# Mutating a minibinder against a Desulfuromonadales HTH protein

The target was an HTH cro/C1-type domain-containing protein from Desulfuromonadales.

Target sequence: MTLGKRIRQVRGNRKISAFIEGYGICPNTLMNYEADRRRPDAAFLMRLCEREGVEPNWLLGFKDAGDESVTYKRHVLEMVAAETARRATFQVGPKMGKLLTLAYERAVMTNAGRRQVEEIVRDLLEFLDGCESEELERPESLDDPLSQIAC

Starting binder: SEEEKELIEWFKKYFGDPEMTDFLKELLKRPKVSEKAIEMYRRVKDDDDGRMDFYDLLEDLKAILNN

Co-folded model of the target and the binder:
């Protein structure tokens, strides 16, 4: 688990705007920390540990890096599976297993309640349905070859 | 497609992630995906948490679609 994912887990279900108060960073900076696109400086990490009571060795990945990844939350998996079953039209197979796994991990990481789980699953399935519907080649463009025949 | 360009520039502005930006561009080539992406963009473009949720969605989609 990366430093950005650990920071995201510390924030949990709190809003970015509320979480960053007193850190002296803007929302975009926190988003890039959580996405592993920008390295947090030591001052930020120290304040994070102080304010959140997070053990520095855990945050930096020196301690118990695997323990949190093995914690199983039955109620979260049941919510994800129920919402997936409710919304899935078909396409059971390897992608379904990945979807369930990633939705579960996201929900645990963000400390998601039922509404957030519904949103995570809805968004994933709607985009996947759009991707799979478009595997059937788009009709030939009438105006602009920009979309290309094979697209 | 003007709104697609706006979405891409918005994503690049907040996330300096060329690989994920390229993935987003590939997704937008599909009209149904583009339509859904634009709808989500309109909902979340002024919301910091929504921006992060959008990135999270793309990350998970990329993991599902790429093996």
């Amino acid at each position: 688990m990366t430093l950005g994912k650990r920071i995201r887990q510390v924030r949990g279900n709190r809003k970015i705007s509320a979480f960053i108060e007193g850190y002296g960073i803007c929302p975009n900076t926190l988003m890039n920390y959580e996405a592993d696109r920008r390295r947090p400086d030591a001052a930020f990490l120290m304040r994070l540990c102080e304010r959140e009571g997070v053990e520095p060795n855990w945050l930096l990945g020196f301690k118990d890096a695997g323990d949190e990844s093995v914690t199983y939350k039955r109620h979260v998996l049941e919510m994800v599976a129920a919402e997936t079953a409710r919304r899935a039209t078909f396409q059971v197979g390897p992608k379904m297993g990945k979807l369930l796994t990633l939705a579960y991990e996201r929900a645990v990481m963000t400390n998601a309640g039922r509404r957030q789980v519904e949103e995570i699953v809805r968004d994933l399935l709607e985009f996947l349905d759009g991707c799979e519907s478009e595997e059937l080649e788009r009709p030939e463009s009438l105006d602009d070859p920009l979309s290309q025949i094979a697209c | 497609s003007e709104e697609e360009k706006e979405l891409i520039e918005w994503f690049k502005k907040y996330f300096g992630d060329p690989e994920m930006t390229d993935f987003l561009k590939e997704l937008l080539k599909r009209p149904k995906v583009s339509e859904k992406a634009i709808e989500m963009y309109r909902r979340v473009k002024d919301d910091d948490d929504g921006r992060m949720d959008f990135y999270d969605l793309l990350e998970d989609l990329k993991a599902i679609l790429n093996n």

All structures and effects on binding described here were computed rather than measured in an experiment.

## Variant 1: K36A, D48P, I64L

Binder K36 lay against target E126 and F127, D48 against target I16 and P27, and I64 among target K95, K98, L99, L102 and L128. With all three mutations, the predicted complex was about as tight as before, so the parent sequence stayed. A36 and L64 kept the same partners, while P48 lost target I16. Apparently none of the original side chains was indispensable.

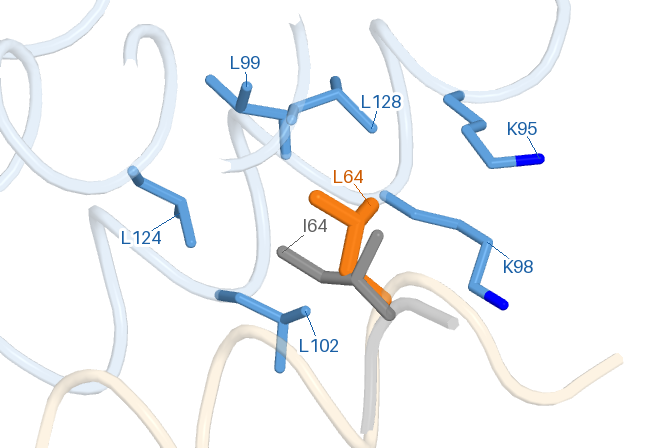
I64L near target K98, L99, L102 and L128, with the old side chain gray, the new one orange and target residues blue. Only one of the repeated predictions is pictured each time, with dashes for its possible hydrogen bonds; the text counts only contacts that most of the models share.

## Variant 2: E39R, M40K

In the binder's third helix, E39 had no lasting target contact and M40 grazed target D123 and F127. Taking on both mutations meant a large predicted loss of binding. No reliable pose emerged, leaving no contacts to explain why.

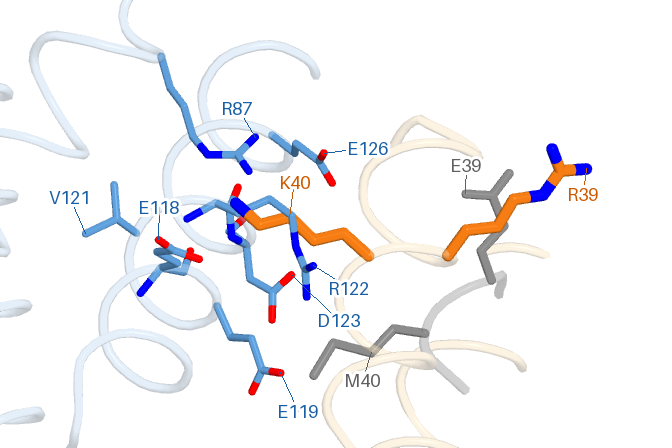
E39R and M40K laid onto the parent's pose, near target R122, D123 and E126.

## Variant 3: K36V, E59Q

Binder K36 rested on target E126 and F127, and E59 formed salt bridges with target K5 and R106. Per the model, these mutations probably lowered affinity. V36 kept its neighbors, whereas neutral Q59 lost both bridges, and binder G16 lost its backbone hydrogen bond to target R37. These losses may have contributed, but neither mutation was tested alone.

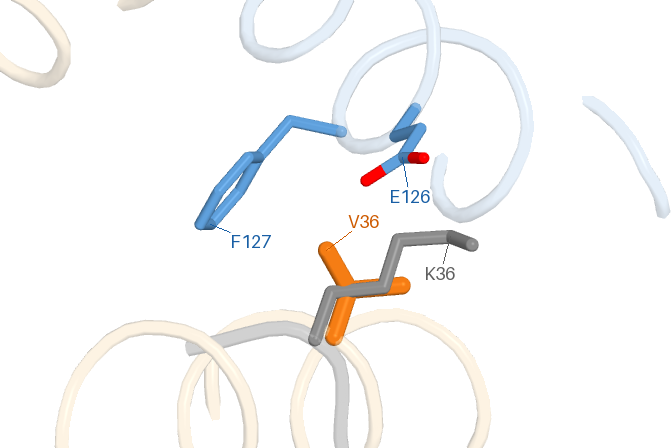
K36V beside target E126 and F127.

## Variant 4: M40K, A63E

Binder M40 only brushed target D123 and F127, as A63 did target K98 and L102. When both were replaced, the predicted complex was far weaker, with no dependable pose. M40K was shared with variant 2, suggesting that this parent sequence tolerated it poorly.

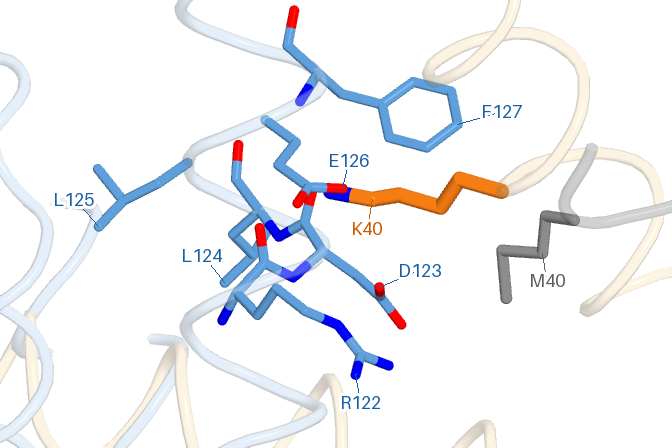
M40K laid onto the parent's pose, near target D123 and F127.

## Variant 5: G16P, P31A, D49P

Binder G16 hydrogen-bonded through its backbone to target R37, and P31 touched target E134. Binder D49 bridged to target R11, lay against K15 and I16, and bonded to the I16 backbone. Together the mutations brought a steep predicted loss of binding and no credible pose. Proline restricts the backbone and cannot replace an acid's interactions, so either new proline could have been responsible.

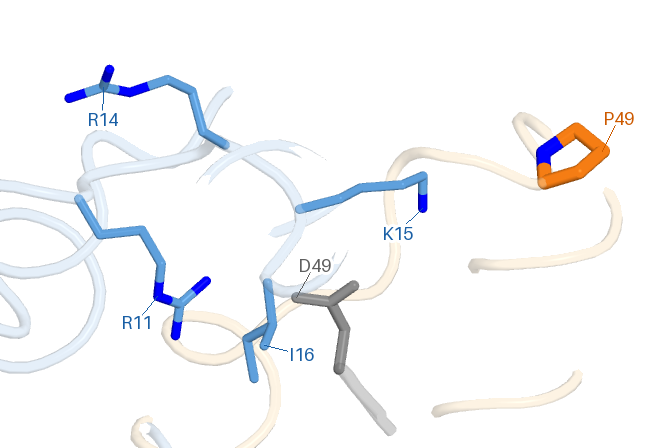
D49P laid onto the parent's pose, near target R11, K15 and I16.

## Variant 6: R30K, D56H, D60G

Binder R30, in a loop, bonded to the backbone of target C131 and touched E134. In the fourth helix, D56 and D60 both formed salt bridges with target R106. The model indicated that this trio probably lowered affinity sharply. K30 kept its hydrogen bond, but the pose shifted, H56 moved to target M109 and G60 merely skimmed target L102. Stripping two acids from around target R106 was the likeliest cause.

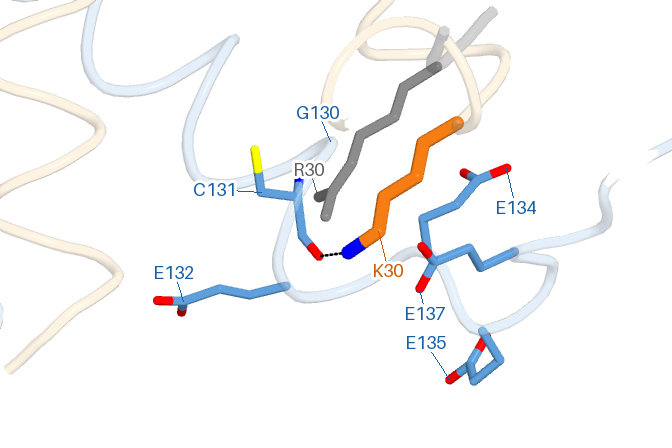
R30K near target C131 and E134.

## Variant 7: Y14N, M40K

Binder Y14, in the first helix, made a backbone hydrogen bond to target N32, while M40 sat at the edge of target D123 and F127. With these mutations, the modelled complex was much weaker and had no trustworthy pose. Suspicion of M40K in this background grew, and Y14N could not be judged separately.

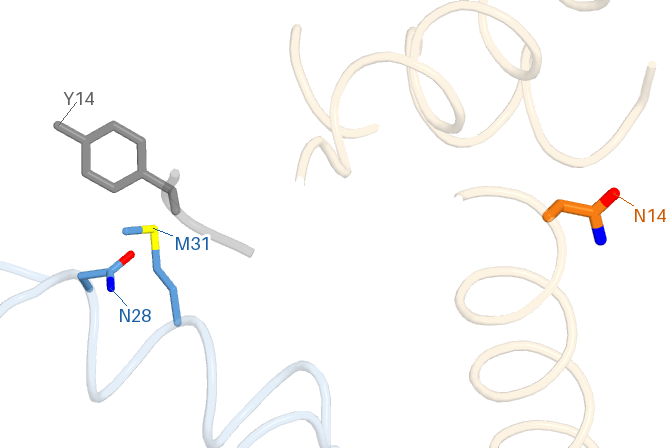
Y14N laid onto the parent's pose, near target N28 and M31.

## Variant 8: R30N, D48E

Binder R30 contacted target C131 and E134, and D48 contacted target I16 and P27. Adopting both mutations gave a large predicted loss of binding. N30 bonded to the backbone of target G130 instead, and E48 lost target I16. Since variant 1 had shed that same I16 contact harmlessly, the contacts did not account for so large a drop.

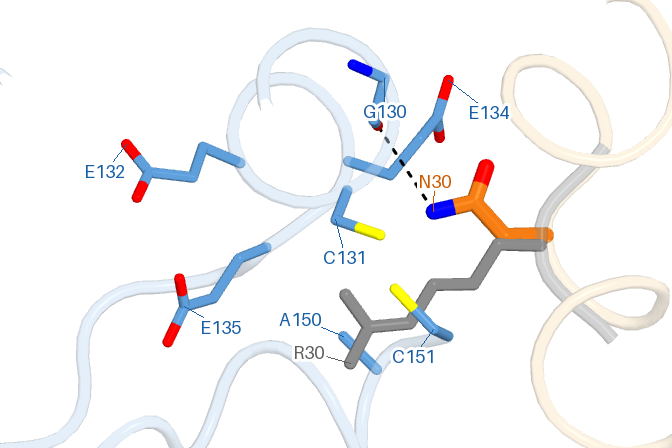
R30N near target G130, C131 and E134.

## Variant 9: L61W, A63Y

Binder L61 nestled against target L124, F127 and L128, with A63 just reaching target K98 and L102. Per the model, the pair probably cut affinity severely, and no pose was convincing. Two bulky aromatics may have overcrowded this hydrophobic patch.

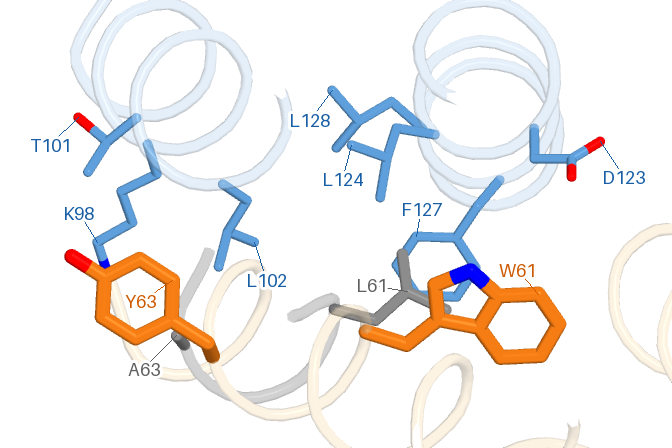
L61W and A63Y near target K98, L102, L124, F127 and L128.

## Variant 10: K36L, L57K

Binder K36 leaned on target E126 and F127, and L57 on target D123, L124 and F127. When both mutations were introduced, the predicted complex was far weaker. L36 kept its partners. K57 gained a salt bridge to target D123 but left L124 and F127, and binder A37 also lost F127. The bridge perhaps could not repay the lost nonpolar contact.

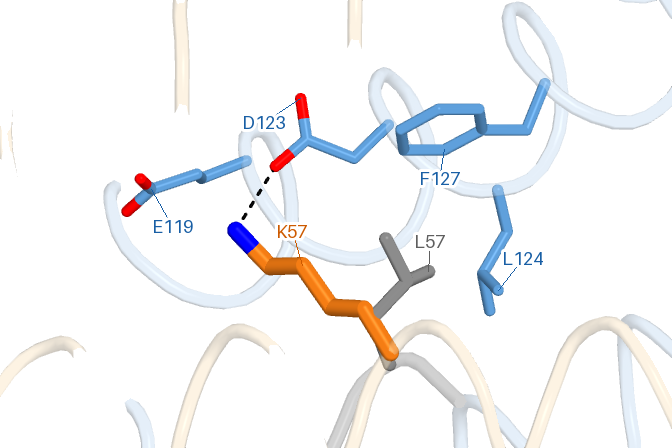
L57K near target D123, L124 and F127.

## Variant 11: R30L, E59Q

Binder R30 bonded to the target's C131 backbone, and E59 paired with target K5 and R106. The predicted result of changing both was essentially no change in binding, and the parent sequence stayed. L30 lay against target C131 and E134, Q59 again lost its bridges, and binder D60 reached target L124. Either those bridges were dispensable or new contacts offset them, so E59Q was not clearly to blame in variant 3.

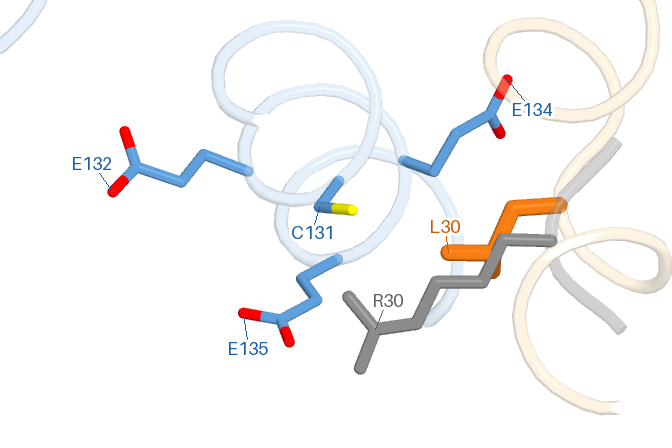
R30L near target C131 and E134.

## Variant 12: R30V, D49L, D56S

Binder R30 touched target C131 and E134, while D49 and D56 bridged to target R11 and R106, respectively. According to the model, the three mutations probably lowered affinity. The pose moved, with V30 against target E134 and L136, L49 disengaged and S56 hardly reaching target R106. Losing acids opposite two target arginines plausibly explained the decline.

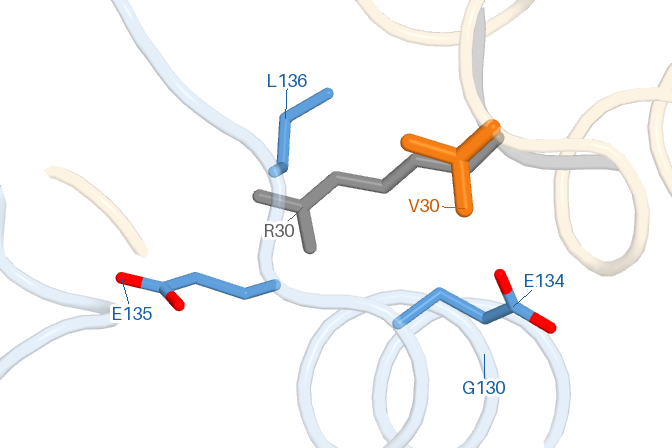
R30V near target E134 and L136, with the old binder laid onto the new pose.

## Variant 13: E2K, D56E

Binder E2 made no persistent target contact, and D56 paired with target R106. With both mutations in place, the predicted complex was tighter, and this became the parent sequence. K2 remained off the interface, while E56 bridged to both target R8 and R106, despite nearby target E34. Glutamate's extra reach was the likely benefit, although E2K was not ruled out.

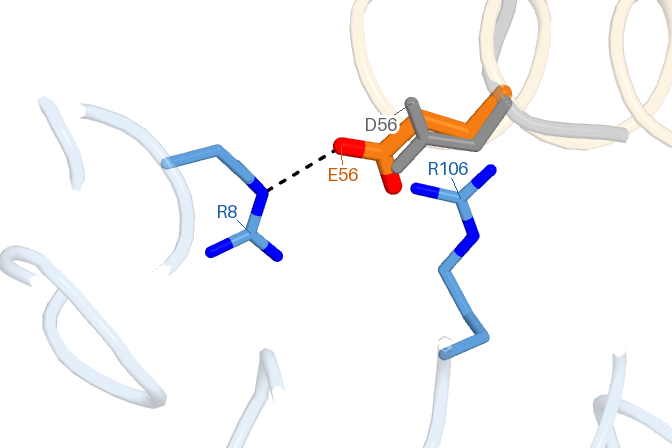
D56E with target R8 and R106.

## Variant 14: E26F, R30L

Binder E26, in the second helix, had no regular target partner, and R30 contacted target C131 and E134. Adding these mutations meant a large predicted loss of binding. F26 found target L136 and P139, and L30 sat as in variant 11, but binder E56 lost some contact with target R106. R30L's earlier tolerance pointed toward E26F, though the parent sequence had changed and the contacts offered no clear explanation.

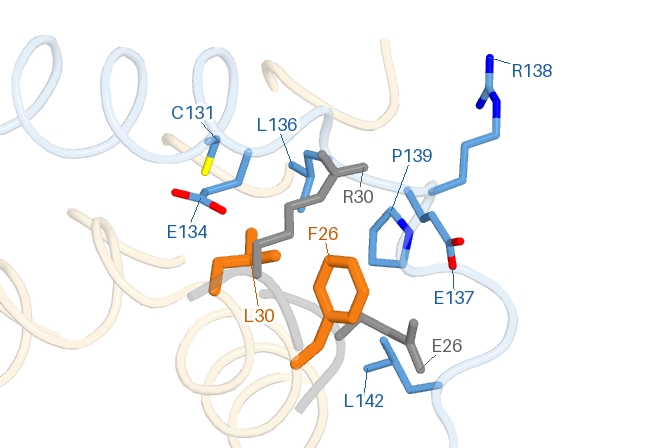
E26F and R30L near target C131, E134, L136 and P139.

## Variant 15: R30Y, L57R

Binder R30 still engaged target C131 and E134, and L57 covered target D123, L124 and F127. Per the model, these mutations probably boosted affinity, and both were carried forward. Y30 rested on target L146. R57 bridged to target D123 and, unlike the earlier lysine, also lay along I120 and L124. Arginine may have combined charge pairing with packing, but the credit could not be separated from R30Y.

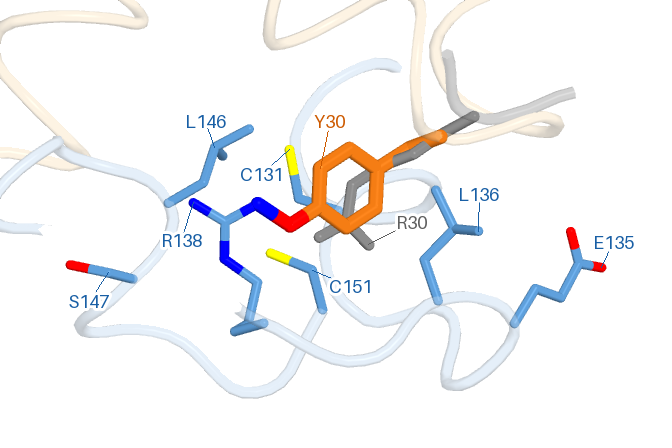
R30Y near target C131, R138 and L146.

## Variant 16: K36L, E59D

Binder K36 adjoined target E126 and F127, and E59 spanned target K5 and R106. When both were mutated, the predicted complex was weaker. L36 kept its neighbors, but D59 bridged only to target R106, and binder R57 lost target L124. The shorter acid may have mattered, or the leucine, which also appeared in variant 10.

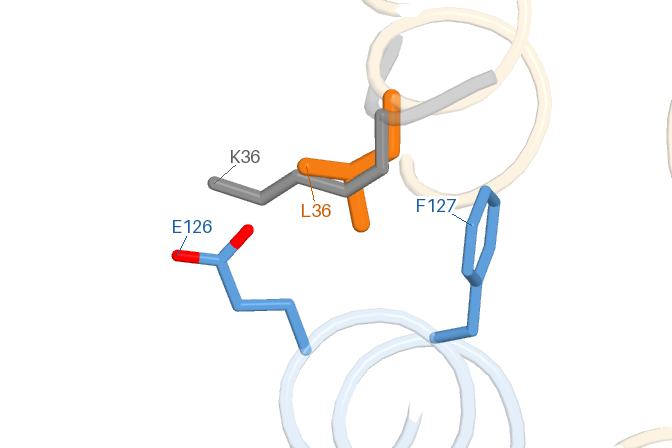
K36L beside target E126 and F127.

## Variant 17: E39R, M40K, N66L

Binder E39 still lacked a stable partner. In this parent sequence, M40 sat against target D123 and F127, and N66 made a backbone hydrogen bond to target K98. Taking on all three mutations gave a predicted improvement in binding, and they were kept. R39 grazed target E126, L66 met target I149, and K40 took over the salt bridge to target D123 from binder R57. E39R and M40K had fared badly in variant 2, so their effect apparently depended on N66L, the intervening mutations, or both.

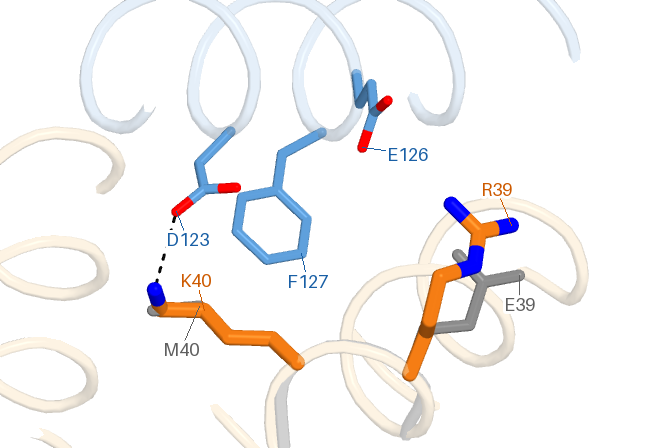
E39R and M40K near target D123, E126 and F127.

## The resulting design and the target's preferences

Variant 17 was the best overall, carrying E2K, R30Y, E39R, M40K, D56E, L57R and N66L. Its interface was modelled with confidence, and its predicted binding was far better than the starting binder's.

Final binder: SKEEKELIEWFKKYFGDPEMTDFLKELLKYPKVSEKAIRKYRRVKDDDDGRMDFYERLEDLKAILLN

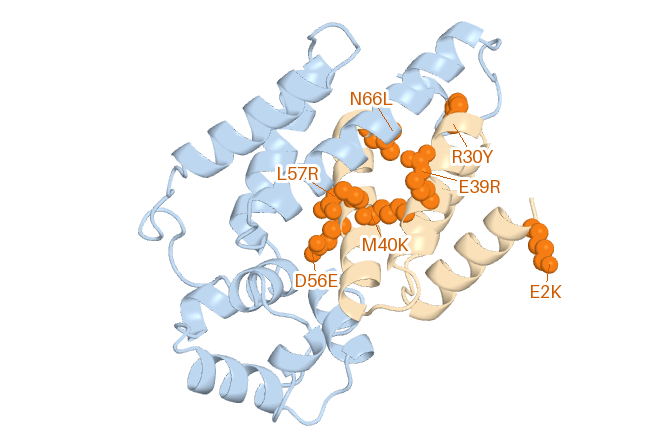
The final complex, with the target pale blue, the binder pale orange and the mutated side chains as orange spheres.

The predictions favor acids along the binder's fourth helix, facing the target's basic residues: D49 for target R11, E56 for R8 and R106, and D60 for R106. Binder E59 also paired with target K5 and R106, though it seemed less essential.

They also favor moderately sized aliphatic residues at binder 61 and 64, against target F127 and the L99, L102, L124 and L128 patch. Binder L65 and L66 extended the nonpolar contact to target I149. Around target D123, the preferred binder residues were R57 and, in the later background only, K40. Binder Y30, which ended up touching target E134 and hydrogen-bonding to R138, suited the loop.

The predictions argue against removing the acids at binder 49, 56 and 60, placing prolines at 16 and 49, or crowding 61 and 63 with aromatics. Because every variant combined mutations, these preferences remain inferences, and a mutation's effect may differ in another parent sequence.